# Substitutions in a nanobody against NifZ

The starting design is a nanobody that sits against the Bradyrhizobium nitrogen fixation protein NifZ using all three CDR loops. All structures and binding outcomes here are computational estimates, and none has been measured.

Target: MSEPGFLKYRRGQRVKTTVDIINDGSFPNAEPDGVLLGAGVAGEIIRVAIHTDANVPIYTVDFGERLLIGCLEEEITGL

Starting nanobody: QVQLVESGGGLAQAGGSLRLSCAASGRTSSYWIMAWFRQPPGKEREFVAAGIWSIGYTYYADSVKGRFTISRDNAKNTVYLQMNSLKPEDTAVYYCAADSIRNVSYLDEFPYWGQGTQVTVSS

The predicted pose of the binder on its target:
């Protein structure tokens, strides 16, 4: 993997949420616009995807129990 | 399922303005990334602007910075592109695109695209 200067986190890194993670409609078994996870919940980054033109990294975070959620860089921090 | 429909294209003179709209059917939210792309005649599709309103993020291609503004009306589930100080090189088909950030089935590509709206800027 290249080391572009705009990637703050990497695959395998442990992180925690810094805000409540809101259901954007992608989880039909949860309330729309409801809280999927609270702030301070730990997980591991298992994938990094980048909308290169828009300069938006998306981190797939595994929060355990097969709960995989796409997170923005601003929504997580390193442990 | 989300469908995107662009409108507001047409003819403009150089220095003029147009406002494009992208209406989404189905549910999008301020947590989605919404973007505009354009395809000039005989050229590849190129990025114009993007926004994620939940975090206050907007991003513009250098060629449109200061002239174009992306915005969202959450109540109407509609994204806009305000295009000011238009130039002939802004002539293109403009496309709206969307991605749900939470859905891990989509990676680094926009899964949803509109059919496009033509913008023609004459000297």

Numbering runs sequentially along each chain, not by an antibody scheme. CDR1 meets the target loops around D24 and D33, CDR2 lies over target A54, N55, V56 and L72, and CDR3 reaches from target D24 across the strands carrying H51, I58 and I69. The starting design is the first lead, and each step modifies the current lead.

## Step 1: D99H

Does D99H improve affinity for the target? No, predicted affinity is steady, and the lead stays.

In CDR3, histidine hydrogen-bonds to target H51 and packs against it, just as aspartate does. This suggests that the contact does not require a negative charge.

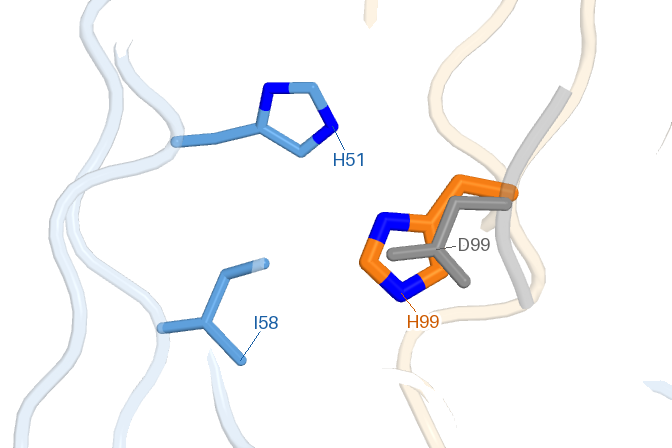
D99H beside target H51 and I58, with the old side chain gray, the new one orange and target residues blue. In every panel, a dashed line is a polar contact in that particular model; the text goes by what most predictions agree on, which may be fewer bonds.

## Step 2: R102G

If we make R102G, do we lose affinity? Yes, predicted affinity falls sharply, and the substitution is dropped.

This CDR3 arginine packs against target I21 and D24, hydrogen-bonds to the backbone of I22 and G70, and forms a salt bridge with E75. Its own backbone also bonds to target D24 and G70. With glycine, no reliable pose emerges. Losing the long, charged side chain and loosening the backbone probably removes an anchor.

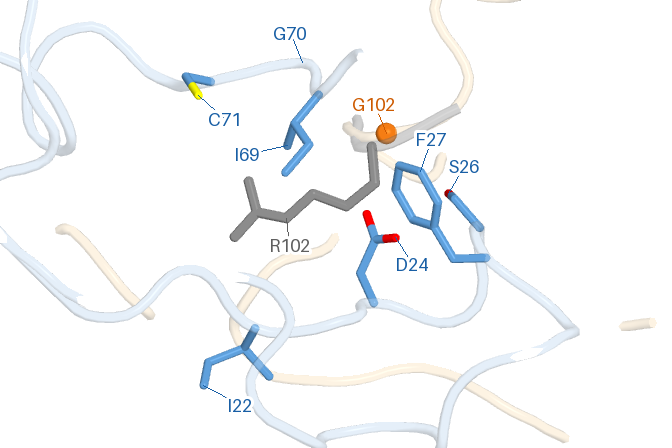
R102G with target I22, D24, F27 and G70.

## Step 3: I101P

How does predicted affinity change with I101P? It rises, and this variant becomes the current lead.

Proline keeps isoleucine's contacts with target I58 and L72. In CDR1, binder Y31 gains a hydrogen bond to the target D24 backbone as binder W32 loses one. Proline's ring may hold CDR3 in a suitable shape while still covering the hydrophobic patch.

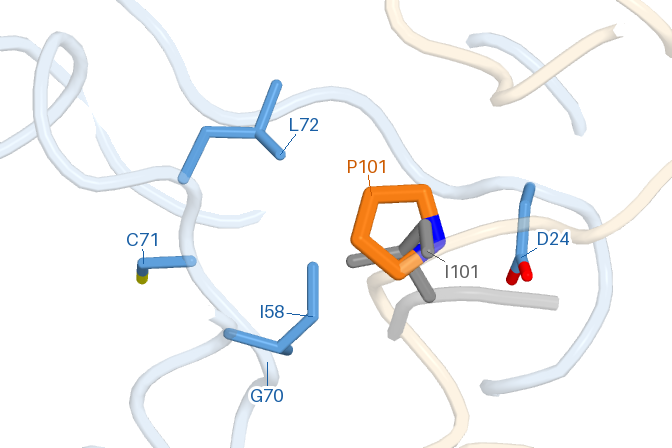
I101P near target D24, I58 and L72.

## Step 4: Y31H and S100A

Does binding get worse or better with Y31H and S100A? Better, the prediction says, and both are carried forward.

In CDR1, histidine keeps tyrosine's packing on target I22 but gives up its contacts with D24. In CDR3, alanine loses serine's hydrogen bond to target D24 and only grazes that loop. Binder W32 regains its bond to the D24 backbone. The loops may settle better with smaller side chains, but neither substitution can be credited alone.

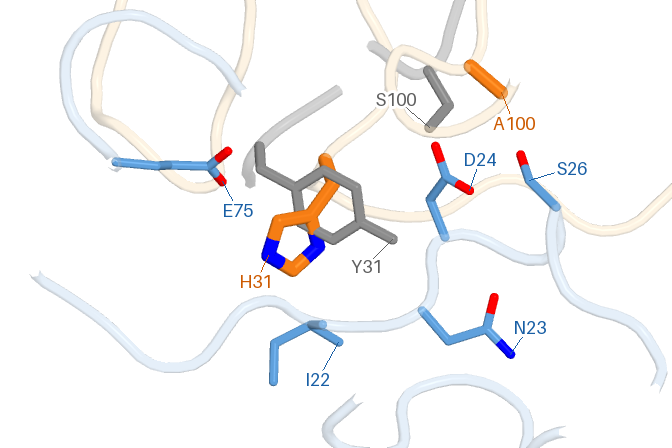
Y31H and S100A beside target I22, D24 and S26.

## Step 5: H31G and Y57P

Where does the variant with H31G and Y57P stand against the current lead? Far behind in predicted binding, so neither is kept.

In the lead, binder H31 rests on target I22, while Y57 in CDR2 packs against target M1 and V56 and hydrogen-bonds to the backbone of A54 and N55. The variant has no dependable pose. Either lost side chain could be responsible, and proline may also distort CDR2.

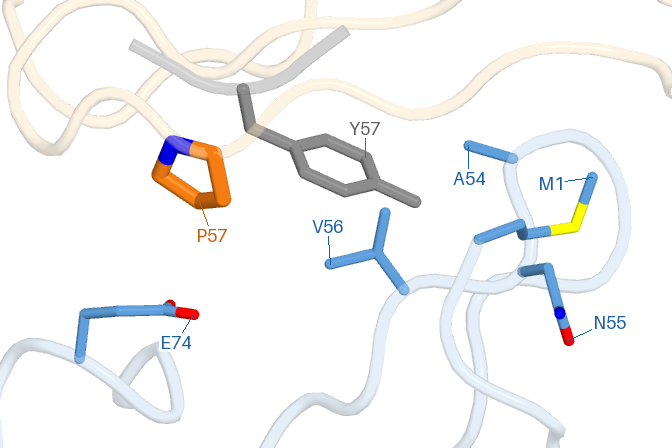
Y57P with target M1, A54, N55 and V56.

## Step 6: Y59P

Would Y59P improve affinity? No, predicted affinity drops steeply, and the lead is unchanged.

This CDR2 tyrosine covers target P4, A54 and N55, whereas proline only brushes A54. Nearby, binder Y57 loses both hydrogen bonds to the target backbone. Proline probably costs a broad packing surface and disturbs its neighbor too.

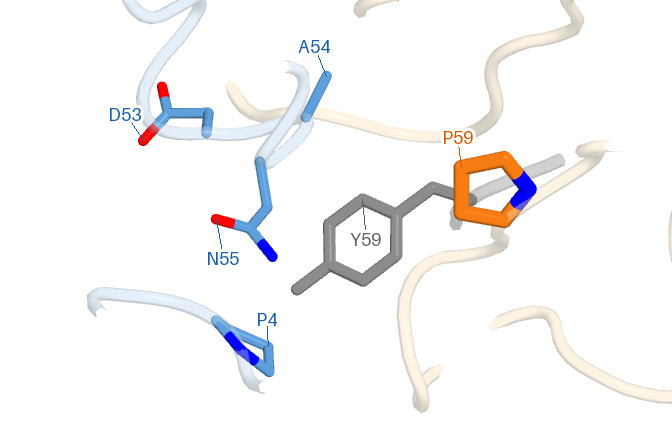
Y59P near target P4, A54 and N55.

## Step 7: Y57I and R102F

Do Y57I and R102F cost us affinity? Yes, predicted affinity falls a long way, and both are discarded.

No convincing pose is found. Isoleucine lacks the hydroxyl of binder Y57, and phenylalanine offers neither arginine's side-chain hydrogen bonds nor a charge to pair with target E75. Hydrophobic bulk seems a poor replacement, though the two effects cannot be separated.

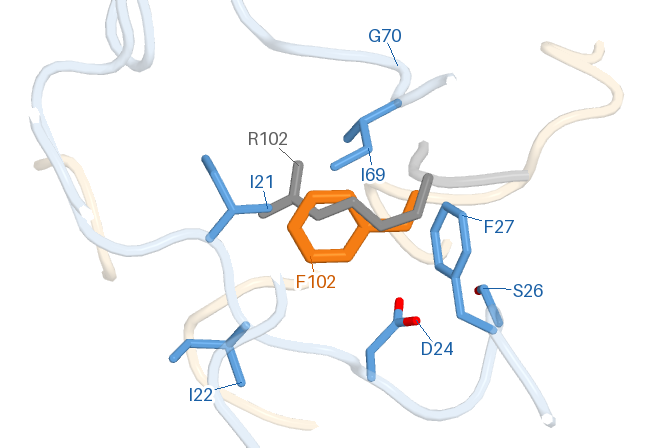
R102F among target I21, I22, D24, F27 and G70.

## Step 8: H31K, Y59H, V104A and D108N

What happens to predicted affinity with H31K, Y59H, V104A and D108N? It falls, and the current lead stands.

Binder K31 still packs on target I22, but H59 keeps only A54 of tyrosine's partners. In CDR3, A104 retains the backbone hydrogen bond to target R47 but loses valine's packing on T60, and N108 loses aspartate's bond to the target I50 backbone. These losses may add up, with no single one shown to be the cause.

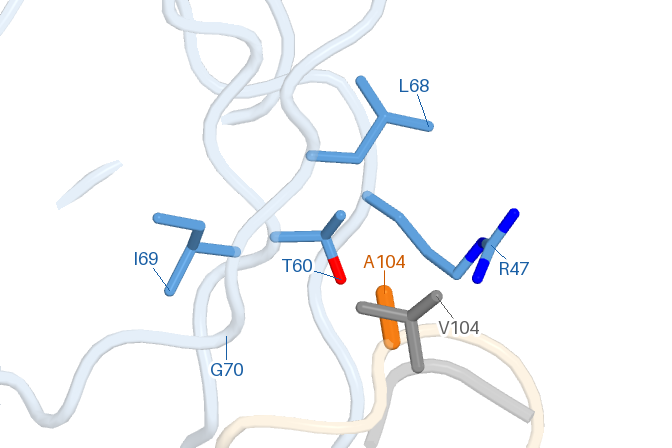
V104A near target R47, T60, L68 and I69.

## Step 9: S105D

Is binding worse or better with S105D? Most likely neither, by the prediction, so it is not adopted here.

Neither serine nor aspartate at this CDR3 position touches the target consistently, which may be why the added charge is tolerated. Binder D108 loses its hydrogen bond to the target I50 backbone at no apparent cost.

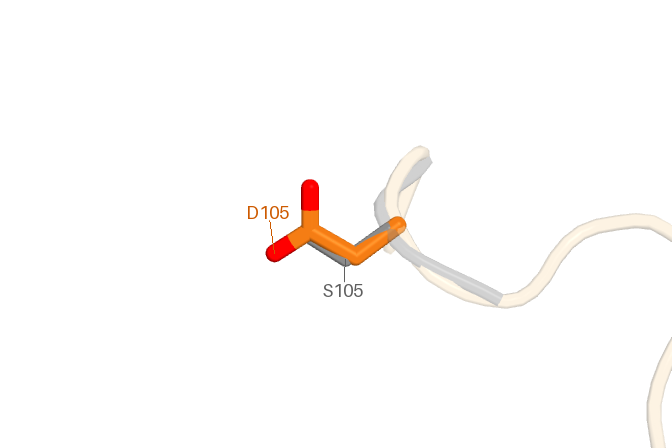
S105D, with no target residue close enough to be drawn.

## Step 10: Y57N, P101K, R102L and F110W

Where do Y57N, P101K, R102L and F110W leave the design relative to the current lead? Far behind in predicted binding, and none is kept.

The model gives no trustworthy pose. The variant removes the aromatic ring over target V56, puts a charge where proline meets target I58 and L72, removes the partner of target E75, and enlarges the ring that meets target H51. Any of these could contribute.

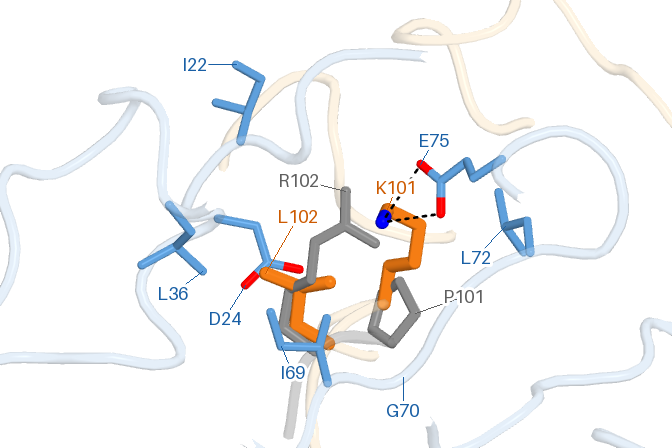
R102L and P101K with target D24, G70, L72 and E75.

## Step 11: F110Y

Can F110Y improve affinity? No, predicted affinity drops sharply in this lead, which stays as it is.

Both rings at this CDR3 position pack against target H51. Binder D108 loses its bond to the target I50 backbone, but that also happens harmlessly with S105D. The contacts do not explain so large a drop.

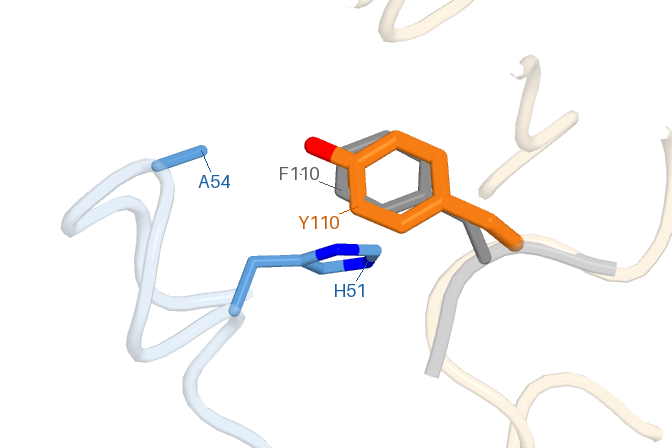
F110Y beside target H51 and A54.

## Step 12: I33L, D99Q, S105D and F110Y

If we combine I33L, D99Q, S105D and F110Y, do we lose affinity? No, we are predicted to gain it, and all four enter the current lead.

In CDR1, leucine packs on target H51, whereas isoleucine meets V56 and I58. Binder Q99 keeps the hydrogen bond to H51 but not the packing, Y110 lies against H51, and D105 still makes no steady contact. Binder Y59 and V104 gain packing on target D53 and L68, respectively.

Since F110Y alone does badly, its effect evidently depends on its surroundings. Positions 33, 99 and 110 may fit around target H51 as a group, but no one substitution earns the credit.

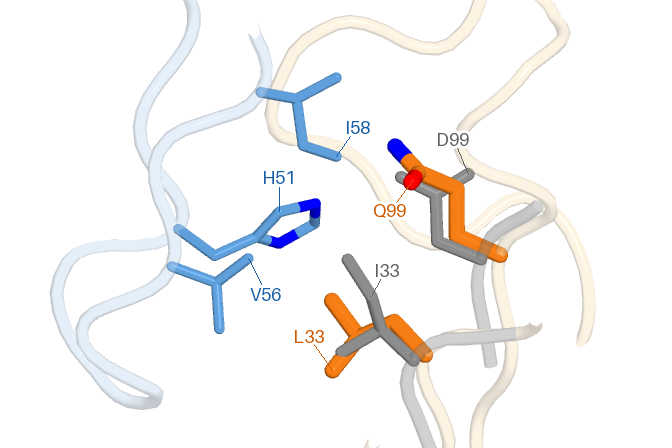
I33L and D99Q near target H51, V56 and I58.

## Step 13: P101I and Y106S

How does predicted affinity respond to P101I and Y106S? It falls steeply, and the lead is retained.

The restored isoleucine packs on target L72 and gains a backbone hydrogen bond to D24, but loses proline's contact with I58. Neither residue at CDR3 position 106 makes steady target contact. The result agrees with the earlier preference for proline, although binder Y106 might also support the loop's shape.

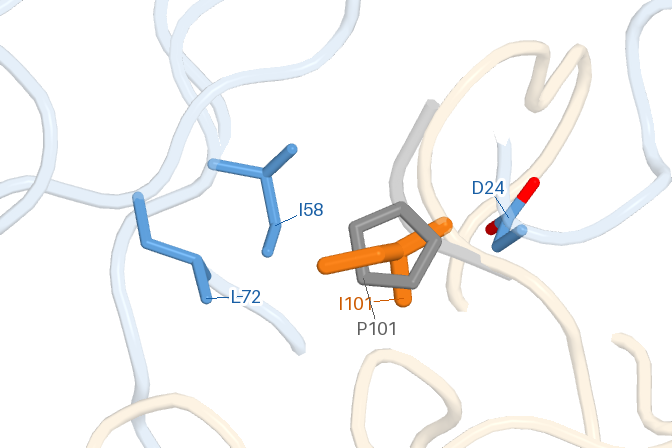
P101I with target D24, I58 and L72.

## Step 14: L33T

Does L33T make binding worse or better? Much worse, according to the prediction, so leucine stays.

Binder L33 packs against target H51, and with threonine no reliable pose remains. Isoleucine and leucine both support a pose, so this position probably needs a larger, more hydrophobic side chain than threonine.

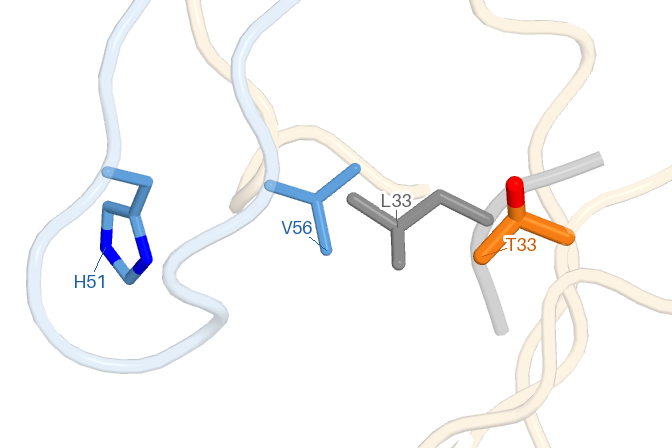
L33T beside target H51 and V56.

## Step 15: V104T

Where does V104T stand relative to the current lead? About level in predicted binding, and valine is kept.

Threonine preserves the backbone hydrogen bond to target R47 and the packing on T60, L68 and I69. The two side chains have nearly the same branched shape, which seems to matter more here than polarity.

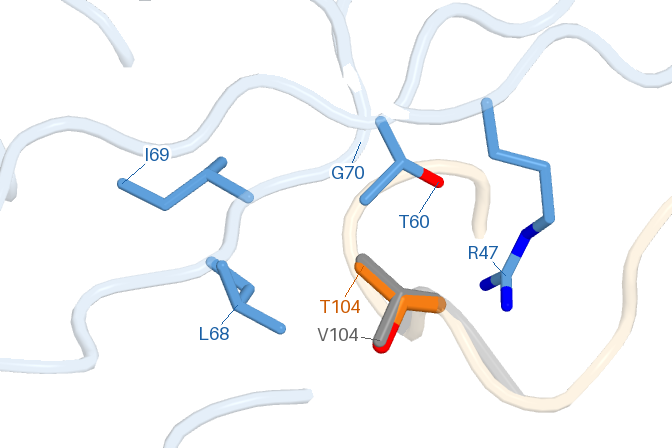
V104T with target R47, T60, L68 and I69.

## Step 16: S29E, A100L, P101L and R102L

Do S29E, A100L, P101L and R102L improve affinity? No, predicted affinity drops heavily, and all are rejected.

In CDR1, serine's faint contacts give way to a glutamate with no steady partner. Binder L100 gains packing on target D24, but L101 only skims I58 and L72. Binder L102 keeps some packing and the backbone pairing with target G70, yet loses the E75 salt bridge and the hydrogen bonds to I22 and D24. Those losses plausibly contribute, though they are not isolated.

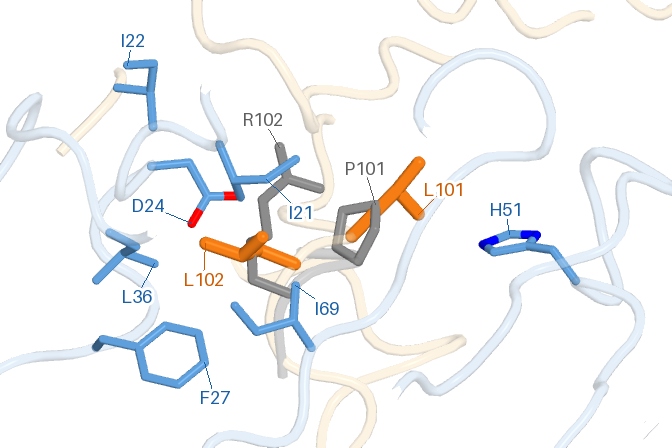
R102L and P101L among target I21, I22, D24, F27 and I69.

## The resulting design

The best design overall comes from step 12 and carries Y31H, I33L, D99Q, S100A, I101P, S105D and F110Y. It is predicted to bind far better than the start, and its interface is modelled with confidence.

Final nanobody: QVQLVESGGGLAQAGGSLRLSCAASGRTSSHWLMAWFRQPPGKEREFVAAGIWSIGYTYYADSVKGRFTISRDNAKNTVYLQMNSLKPEDTAVYYCAAQAPRNVDYLDEYPYWGQGTQVTVSS

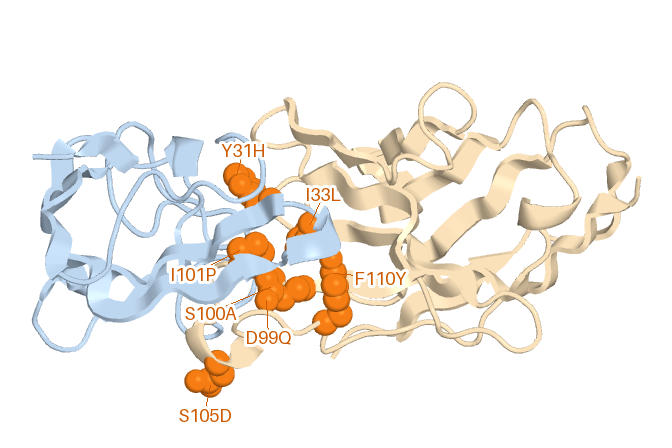
The final complex, with the target pale blue, the binder pale orange and side chains that differ from the start as orange spheres.

## What NifZ wants from a binder

The predictions favor arginine at binder position 102, bonding to the backbone of target I22 and G70 and pairing with E75. Beside it, they favor proline at 101 over target I58 and L72. In CDR2 they favor tyrosines at 57 and 59 along target A54 and N55, although 57 is only ever changed alongside other positions.

Around target H51, the preferred combination is hydrophobic leucine at 33, hydrogen-bonding glutamine at 99 and tyrosine at 110. Position 104 accepts a small branched side chain, valine or threonine, and 105 tolerates serine or aspartate.

The predictions argue against replacing R102, putting proline in place of the CDR2 tyrosines, shrinking position 33 to threonine, or introducing F110Y without its accompanying substitutions.